Substitutions in an antibody Fv modelled against a Rhodobacter capsulatus B12-binding domain

The target was the B12-binding domain of the uncharacterized 20.5 kDa protein in the bchF-crtJ intergenic region of Rhodobacter capsulatus.

Target sequence: GATVLLIVPPGEQHTLGALIVAMELRRRGVSVRIVFAPGLSDLSRLMATTRFDAALITVGSMDRVEICAKLVKTLSSLTKGRMRVAIGGAIVSQRAEALARTGADLVTNDLSLVISEFSLV

Starting Fv, numbered sequentially along each chain: VH: QVQLVQSGAEVKKPGSSVKVSCKASGGNFSDSLFSWVRQAPGQGLEYLGEVSLEEGYTNYNKKFKGRVTITADKSTSTAYMELSSLRSEDTAVYYCARGLYGGGPGRSNFSYWGQGTMVTVSS VL: DVVMTQSPLSLPVTLGQPASISCRSSQSLEQEDGIILLNWFQQRPGQSPRRLIYKVSKRSSGVPDRFSGSGSGTDFTLKISRVEAEDVGVYYCMQGTLEPPTFGQGTKLEIK

Folding the sequences together gives this model.
């Protein structure tokens, strides 16, 4: 199976949802590395030491569109645009169009779509 | 698995209206846009408009302003496109397409397509 | 509206040979965020369109790596490195950057 980087952005206080997402992905045969509040150096180190097939950013707070945009840009820069990036979480229900403008490849709360669209299993 | 199933073919007279349905199944519907695109026989593709269930947003191609109405029913996961004042040049296959948010604005995505509905307008 | 012009409109190709389809927009598709919403669709005979490429160069799930996209500004290209029998159909580019989304007129690919 594929290896996914699961990112909880800076400022997120509720991590249980991310752990549930990770568990569900692992149940479906996806290897998952979780990172909390990563900075540029954290992401650079991760990209240098592990080959990830995709990243998933999980966000609960409605105020995090700009933080998601920065993360997507950083991941794109570090991978020269090769990595597929998805955004999920509670933010999706009310900010989907704004999140799409970040350059993320997929904005959804449906893990089955993430798996199929990114060919993770 | 996402599937879009459209209503059957229709034959209509000029001046009448047609309403085509598009039922979605196999996934979480709440984060989708439903777009409508038509293809006249032997011609290319033309965008009509789109609707979002959750955000309450619609968008219409100005070329069809006043003649096209696009709606959705969240309880049945069904989108509808109604085209009024039909003319012979409206004869086309009408496709619904589900836009996933991502890769830019959702409407540009056109990730999943229905099977198409042939609408024939003739006297 | 943004006019999308494809070339050629008819493309007969020998099986196993490369194919290249050009798409030109009447105005730049580049936005301030650096995102270019240029997509390619394939419509096989008797079928609904299928998305092949999004954001200029990213392949959709299940699309063979013999398909590639490139371009910037107003000029974009879809390439098929080795044409196979299943590639017969009509190919459309589409821009989603400016309202309304608009399609090219299509390129019919046929095997000689």
């Amino acid at each position: 199976g594929a290896t996914v980087l699961l990112i909880v952005p800076p400022g997120e206080q509720h991590t249980l949802g991310a752990l549930i997402v990770a568990m569900e992905l692992r149940r479906r045969g996806v290897s998952v590395r979780i990172v909390f509040a990563p900075g540029l150096s954290d992401l650079s180190r991760l990209m240098a030491t592990t080959r990830f097939d995709a990243a998933l950013i999980t966000v609960g707070s409605m105020d995090r569109v700009e933080i998601c945009a920065k993360l997507v840009k950083t991941l794109s820069s570090l991978t020269k645009g090769r990595m597929r990036v998805a955004i999920g979480g509670a933010i999706v229900s009310q900010r989907a169009e704004a999140l799409a403008r970040t350059g993320a490849d997929l904005v959804t709360n449906d893990l089955s779509l993430v798996i199929s669209e990114f060919s993770l299993v | 698995q996402v599937q879009l199933v459209q209503s059957g073919a229709e034959v209509k007279k000029p001046g009448s209206s047609v309403k085509v349905s598009c039922k979605a199944s196999g996934g979480n519907f709440s984060d989708s846009l439903f777009s409508w695109v038509r293809q006249a026989p032997g011609q290319g593709l033309e965008y009509l408009g789109e609707v979002s269930l959750e955000e309450g947003y619609t968008n219409y191609n100005k070329k069809f302003k006043g003649r096209v109405t696009i709606t959705a029913d969240k309880s049945t996961s069904t989108a509808y496109m109604e085209l009024s004042s039909l003319r012979s040049e409206d004869t086309a296959v009408y496709y619904c397409a589900r836009g996933l948010y991502g890769g830019g604005p959702g409407r540009s995505n056109f990730s999943y397509w229905g099977q198409g509905t042939m609408v024939t307008v003739s006297s | 509206d943004v006019v999308m012009t494809q070339s050629p409109l008819s493309l007969p190709v020998t099986l196993g040979q490369p194919a290249s389809i050009s798409c030109r927009s009447s105005q730049s598709l580049e936005q301030e965020d650096g995102i270019i919403l240029l997509n390619w669709f394939q419509q096989r005979p008797g079928q609904s369109p299928r998305r092949l490429i999004y954001k200029v160069s990213k392949r959709s799930s299940g699309v063979p790596d013999r398909f590639s996209g490139s371009g910037s500004g107003t000029d974009f290209t879809l390439k098929i490195s080795r044409v196979e029998a299943e590639d017969v159909g009509v190919y459309y580019c589409m821009q989603g950057t400016l309202e309304p989304p608009t399609f090219g007129q299509g390129t019919k690919l046929e095997i000689k």

Every structure and binding effect described here was predicted by computation rather than measured.

1. With heavy G102L, G104L, P105L and Y112S, the binder was predicted to hold the target far less tightly than the starting baseline. In CDR-H3, Gly102, Gly104 and Pro105 had grazed the surface around target Ala100, while Tyr112 had packed against target Leu113 and hydrogen-bonded to target Glu117. No reliable pose emerged, so crowding by the leucines and loss of the tyrosine contacts were only possible explanations.

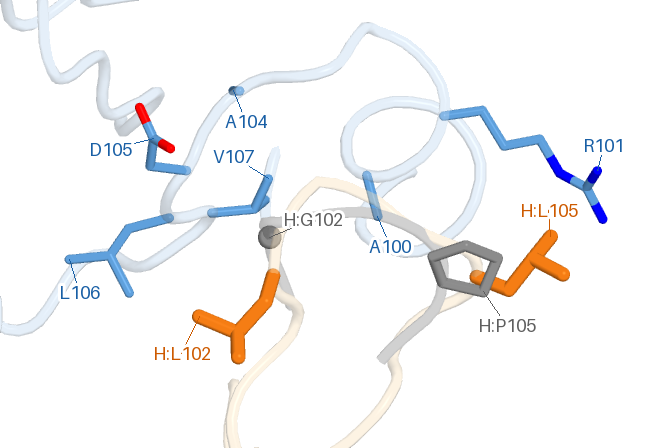
Heavy G102L and P105L near target Ala100, Arg101 and Asp105, with old side chains gray, new ones orange and target residues blue. Only one of the repeated predictions is pictured each time, with dashes for its possible hydrogen bonds; the description keeps to bonds found in a majority of the models.

2. The computed verdict on heavy D31Y, G102S and P105Y with light G96A was a large loss in affinity. Heavy Asp31 had hydrogen-bonded to target Thr108 and the backbone of target Asn109, whereas light Gly96 had made no lasting contact. The variant could not be placed with confidence, and no single substitution could be blamed.

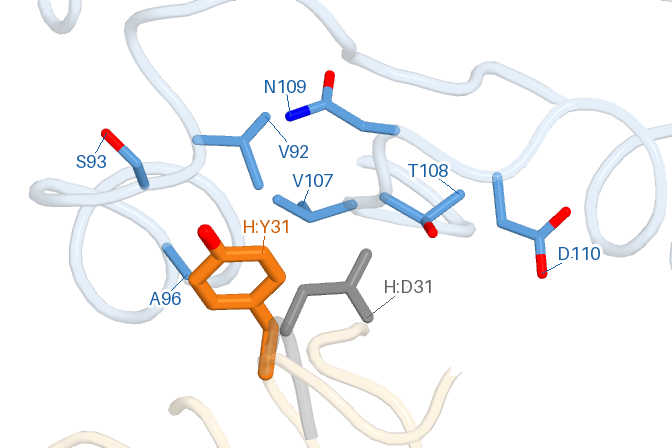
Heavy D31Y beside target Thr108, Asn109 and Asp110.

3. Calculations indicated that light K58R was roughly neutral toward complex formation. Arginine kept this CDR-L2 position's packing and salt bridge with target Asp105 and added hydrogen bonds to the target backbone at Gly81, Arg82 and Met83. Either positive side chain seemed sufficient, and the baseline kept lysine.

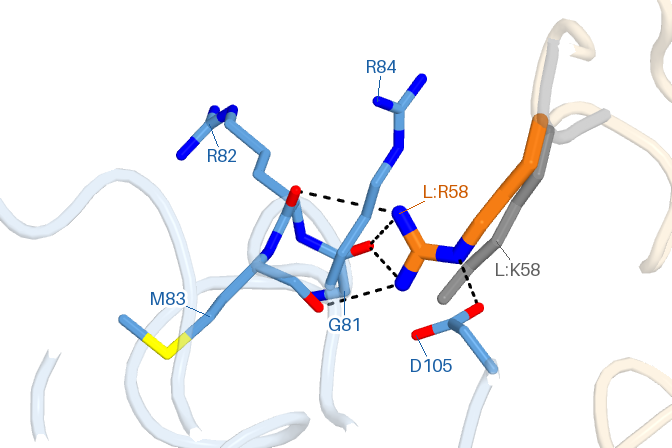
Light K58R beside target Gly81 to Arg84 and Asp105.

4. The heavy G104F variant was predicted to bind worse. The glycine had lain lightly against target Ala100 and Ala104, and its replacement left no dependable pose. Glycine fits tight spaces and backbone turns that other residues cannot, so the ring may have crowded the target or distorted CDR-H3.

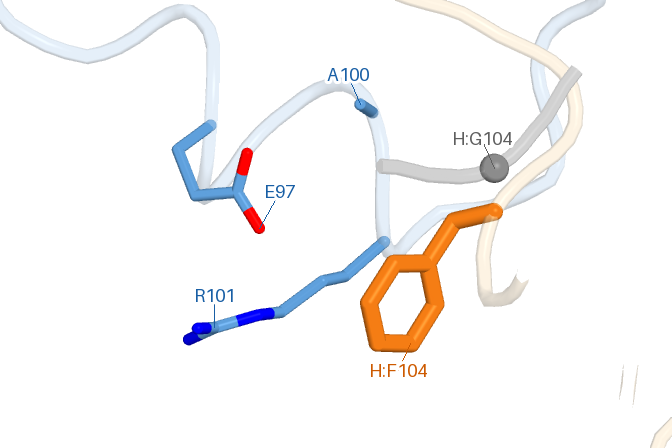
Heavy G104F near target Glu97, Ala100 and Arg101.

5. Heavy D31S and P105E with light I35H and S61Y, modelled against the target, gave a loss in affinity. Light Ile35 had rested on target Gly103, and light Ser61 had hydrogen-bonded to target Ser119 and the backbone of target Ser116. Tyrosine may have been too large for the serine's site, but the uncertain pose and accompanying substitutions left the cause open.

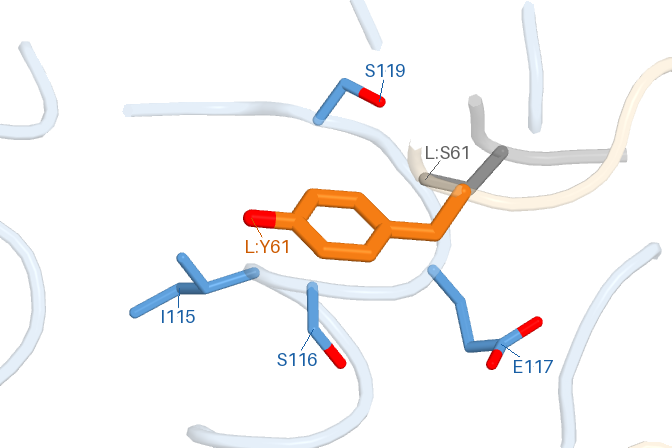
Light S61Y beside target Ser116, Glu117 and Ser119.

6. With heavy D31Y, G102T, P105Y and G106Y, the modelled binder appeared to bind much less tightly. This step replaced the hydrogen-bonding heavy Asp31 and enlarged CDR-H3 residues that had made little or no contact. No convincing complex formed, perhaps because those small residues maintained the loop's shape.

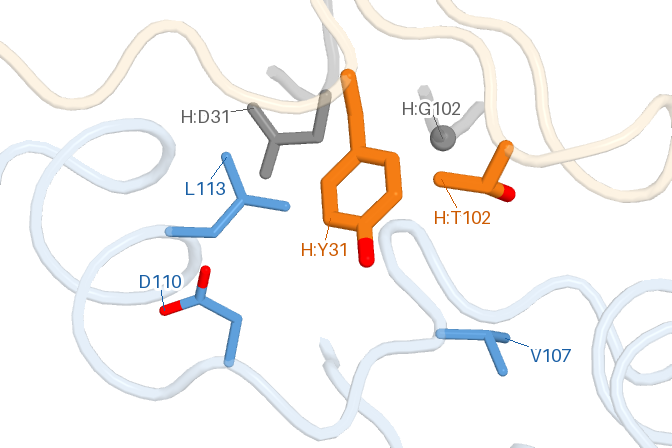
Heavy D31Y and G102T near target Val107, Asp110 and Leu113, with the old binder laid onto the new pose.

7. The prediction for light I35T was a probable loss in affinity. Isoleucine in CDR-L1 had covered target Gly103, but the smaller, more polar threonine held no persistent contact. Heavy Tyr112 also lost its hydrogen bond to target Glu117, and new CDR-H3 contacts with target Glu97 and Asp105 apparently did not compensate.

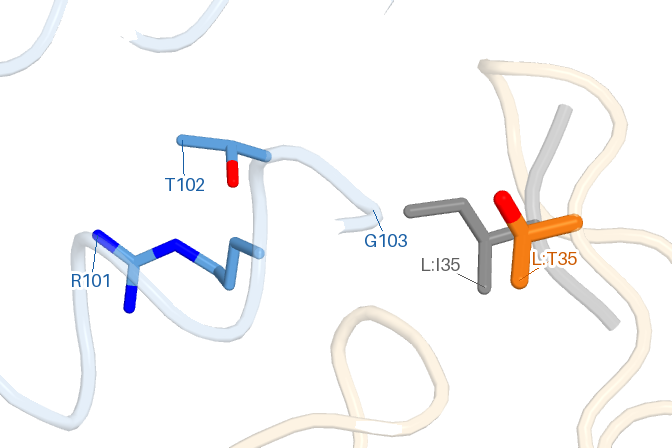
Light I35T beside target Arg101, Thr102 and Gly103.

8. Calculations indicated that heavy E55N and G102V with light D33E and K58H strongly disfavored complex formation. Of the original residues, only light Lys58 had made a firm contact, pairing with target Asp105. A mostly neutral histidine would weaken that salt bridge, and valine might strain CDR-H3, but there was no trustworthy pose to support either inference.

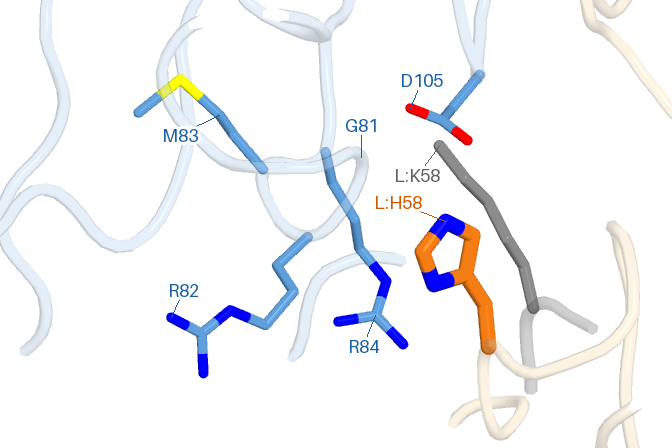
Light K58H near target Arg84 and Asp105.

9. The heavy D31Q and Y101I variant probably bound worse, according to the prediction. Glutamine preserved the hydrogen bonds to target Thr108 and Asn109. Isoleucine kept the backbone pairing with target Val107 and the packing against target Ala96 and Val107, but lost the tyrosine's contacts with target Glu97 and Ala100. That reduced coverage was a plausible cause, although it was not tested alone.

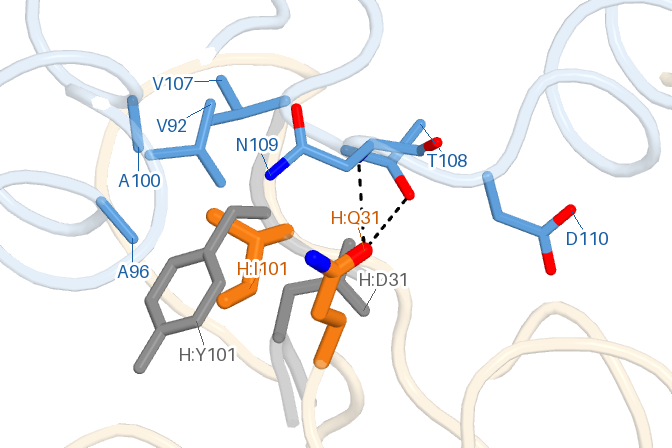
Heavy Y101I and D31Q near target Ala96, Val107, Thr108 and Asn109.

10. Variant heavy G104Y showed a large computed loss in affinity. The glycine's glancing contact with target Ala100 and Ala104 gave way to an unresolved binding mode. Phenylalanine and tyrosine had now each been unfavorable alone, suggesting that this part of the loop could not accommodate an aromatic ring.

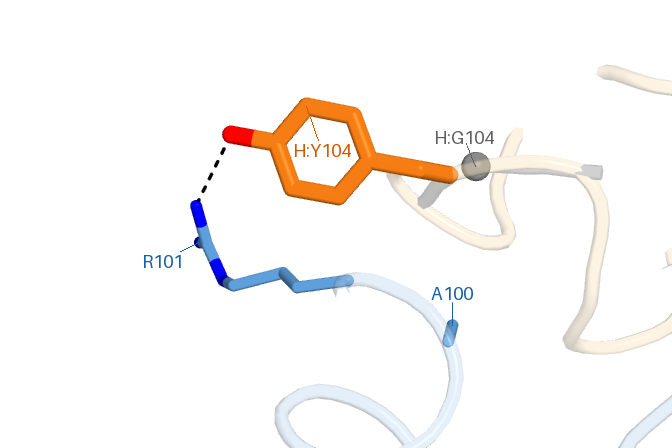
Heavy G104Y beside target Ala100 and Arg101.

11. With heavy L100F and G102A, the binder was expected to bind less tightly. Heavy Leu100 had nestled against target Leu106, Leu113 and Glu117, while heavy Gly102 had skimmed target Ala104 to Val107. The new pose was unreliable, and either the ring or the added methyl group could have been responsible.

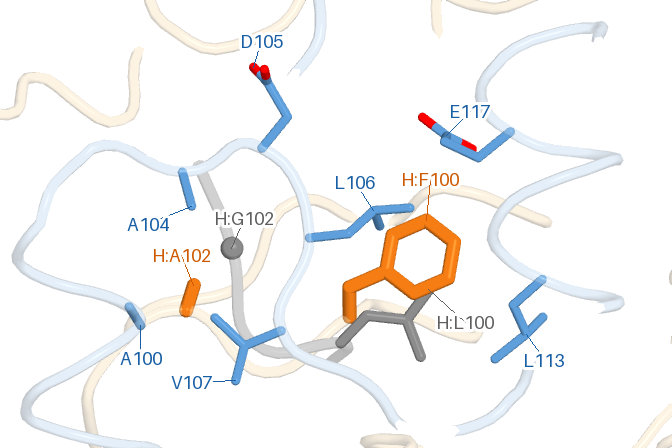
Heavy L100F and G102A near target Ala104 to Val107, Leu113 and Glu117.

12. The computed verdict on heavy D31E and E54L was a gain in affinity, and this variant became the baseline. Heavy Glu31 reproduced the aspartate's contacts. In CDR-H2, Glu54 had only brushed target Ser93, whereas leucine packed against target Val92, Ser93 and Ala96. Heavy Tyr57 gained a hydrogen bond to target Glu97, although light Arg51 lost its salt bridge to target Glu117. Covering a largely nonpolar patch with leucine was a plausible benefit, but neither substitution was isolated.

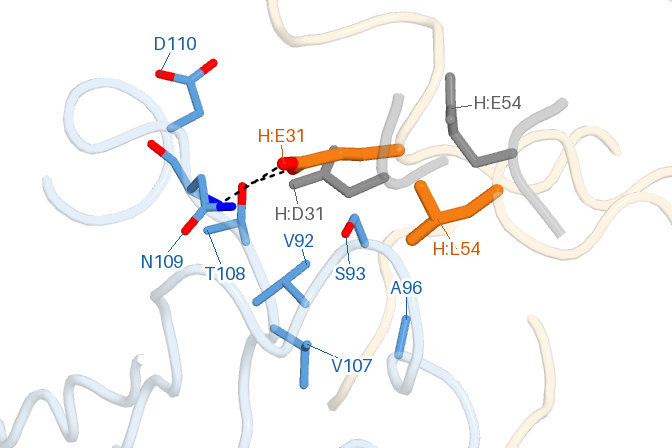
Heavy D31E and E54L near target Val92, Ser93, Ala96 and Thr108.

13. Calculations indicated that heavy L100N and Y101V disfavored complex formation. Asparagine kept contact with target Leu113 but not Leu106 or Glu117. Valine retained the backbone pairing with target Val107 but no longer reached target Glu97, which also lost its bond to heavy Tyr57. The smaller or more polar side chains probably covered this surface less well.

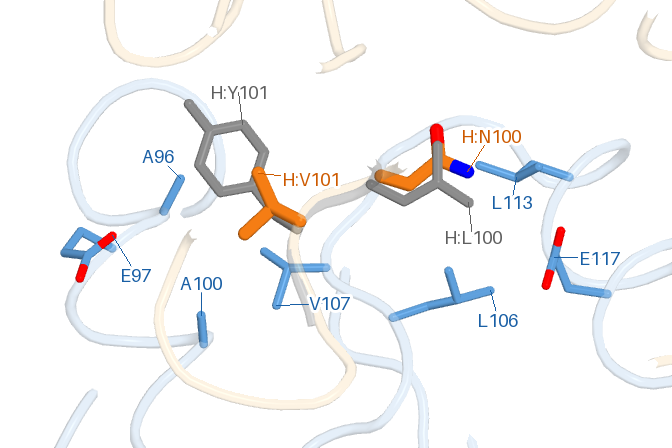
Heavy Y101V and L100N near target Ala96, Glu97, Val107 and Leu113.

14. The variant combining heavy E55Y, G102Y and P105W with light I35Y was predicted to bind far worse. Heavy Glu55 had sat close to the like-charged target Glu97, and heavy Pro105 and light Ile35 had leaned on target Arg101. No credible pose remained, so any relief of repulsion could not be separated from the effects of added bulk.

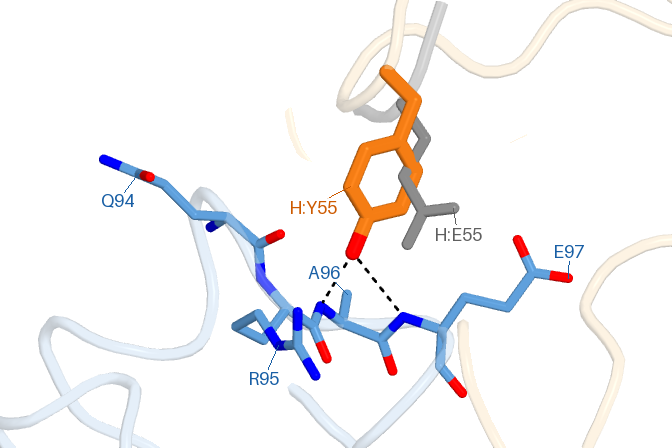
Heavy E55Y beside target Gln94 to Glu97.

15. Variant heavy L100Y, modelled against the target, gave a gain in affinity and became the baseline. Leucine had contacted target Leu106, Leu113 and Glu117, whereas tyrosine packed only against target Leu113. The gain belonged to this substitution alone, but the contacts did not explain it.

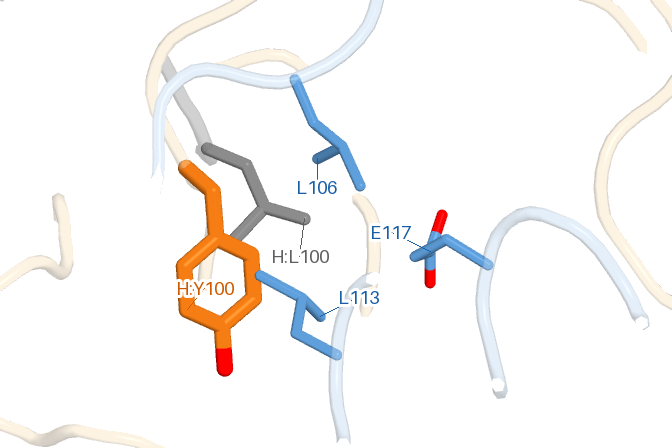
Heavy L100Y near target Leu106, Leu113 and Glu117.

16. With heavy N28L, the binder was predicted to bind about as tightly, and the baseline stood. The hydrogen bond to target Asp110 survived because it came from the binder's backbone, and leucine added packing against target Asn109 and Asp110. A nonpolar group may have had little to gain on such polar residues.

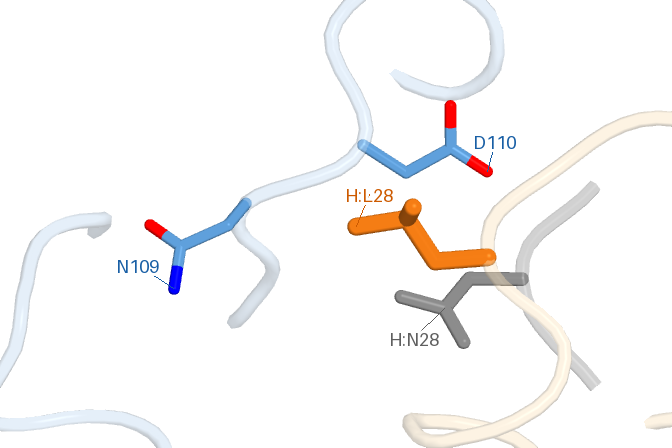
Heavy N28L beside target Asn109 and Asp110.

17. The prediction for heavy G27Y, L33I and E55Y with light K58R was a gain in affinity, and all were carried forward. Where glycine had scarcely reached target Asp110, heavy Tyr27 lay across target Asp110, Ser112, Leu113 and Ser116, hydrogen-bonding to the last. Heavy Tyr55 removed a negative charge beside target Glu97, packed against target Gln94 and Ala96, and hydrogen-bonded to the target backbone from Gln94 to Glu97. Heavy position 33 still made no stable contact. Light Arg58 kept the salt bridge to target Asp105 but approached the like-charged target Arg84. Since K58R had been neutral in step 3, the tyrosines were the likelier contributors, though neither was isolated.

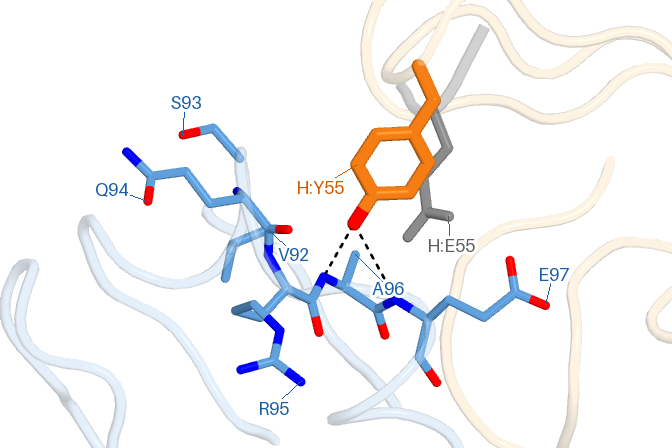
Heavy E55Y beside target Val92 to Glu97.

18. Calculations indicated that heavy G103N with light Y54R was about neutral toward complex formation, leaving the baseline unchanged. Asparagine kept the backbone pairing with target Ala104 and added a hydrogen bond to target Asp105. Arginine formed a salt bridge with that aspartate, to which tyrosine had hydrogen-bonded. Light Lys55 and Arg58 already paired with it, so further partners may have been redundant.

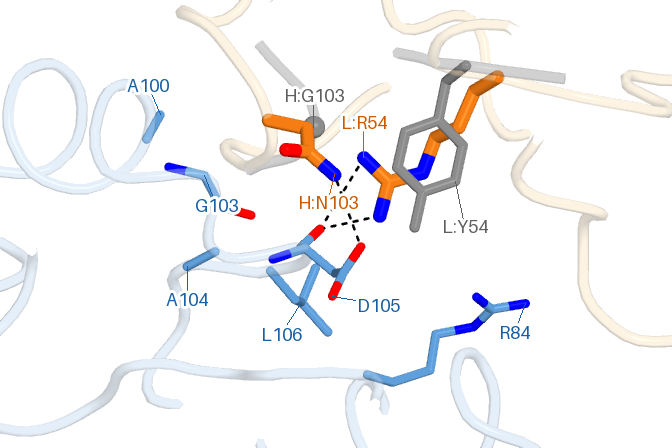
Heavy G103N and light Y54R near target Ala104, Asp105 and Leu106.

The best design came from step 17 and was predicted to bind far better than the start, with moderate confidence in its modelled interface. It carried heavy G27Y, D31E, L33I, E54L, E55Y and L100Y, and light K58R.

Final sequence: VH: QVQLVQSGAEVKKPGSSVKVSCKASGYNFSESIFSWVRQAPGQGLEYLGEVSLLYGYTNYNKKFKGRVTITADKSTSTAYMELSSLRSEDTAVYYCARGYYGGGPGRSNFSYWGQGTMVTVSS VL: DVVMTQSPLSLPVTLGQPASISCRSSQSLEQEDGIILLNWFQQRPGQSPRRLIYKVSRRSSGVPDRFSGSGSGTDFTLKISRVEAEDVGVYYCMQGTLEPPTFGQGTKLEIK

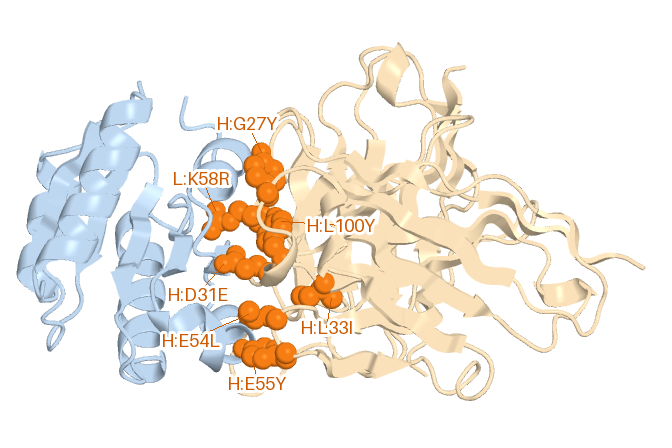
The final complex, with the target pale blue, the binder pale orange and side chains that differ from the start as orange spheres.

Taken together, the predictions favored a CDR-H3 whose backbone paired with target Val107 and Ala104 through heavy Tyr101 and Gly103. Large side chains suited heavy positions 100 and 101, with Tyr100 against target Leu113 the only gain traced to a single substitution. Around this loop, the favored design placed tyrosines, which can both pack and hydrogen-bond, at heavy 27, 55 and 112, a leucine at heavy 54 beside target Ser93, and a hydrogen-bonding side chain at heavy 31 facing target Thr108. The light chain supplied positive charges at 55 and 58 for target Asp105 and a nonpolar Ile35 over target Gly103.

The predictions disfavored aromatic rings at heavy Gly104 and, less certainly, smaller side chains at heavy 101 or light 35. Every variant that replaced heavy Gly102 or Pro105 also fared worse, although always alongside other substitutions, so the safest reading was to leave that compact stretch intact. Extra partners for target Asp105, or leucine at heavy 28, brought no clear predicted benefit.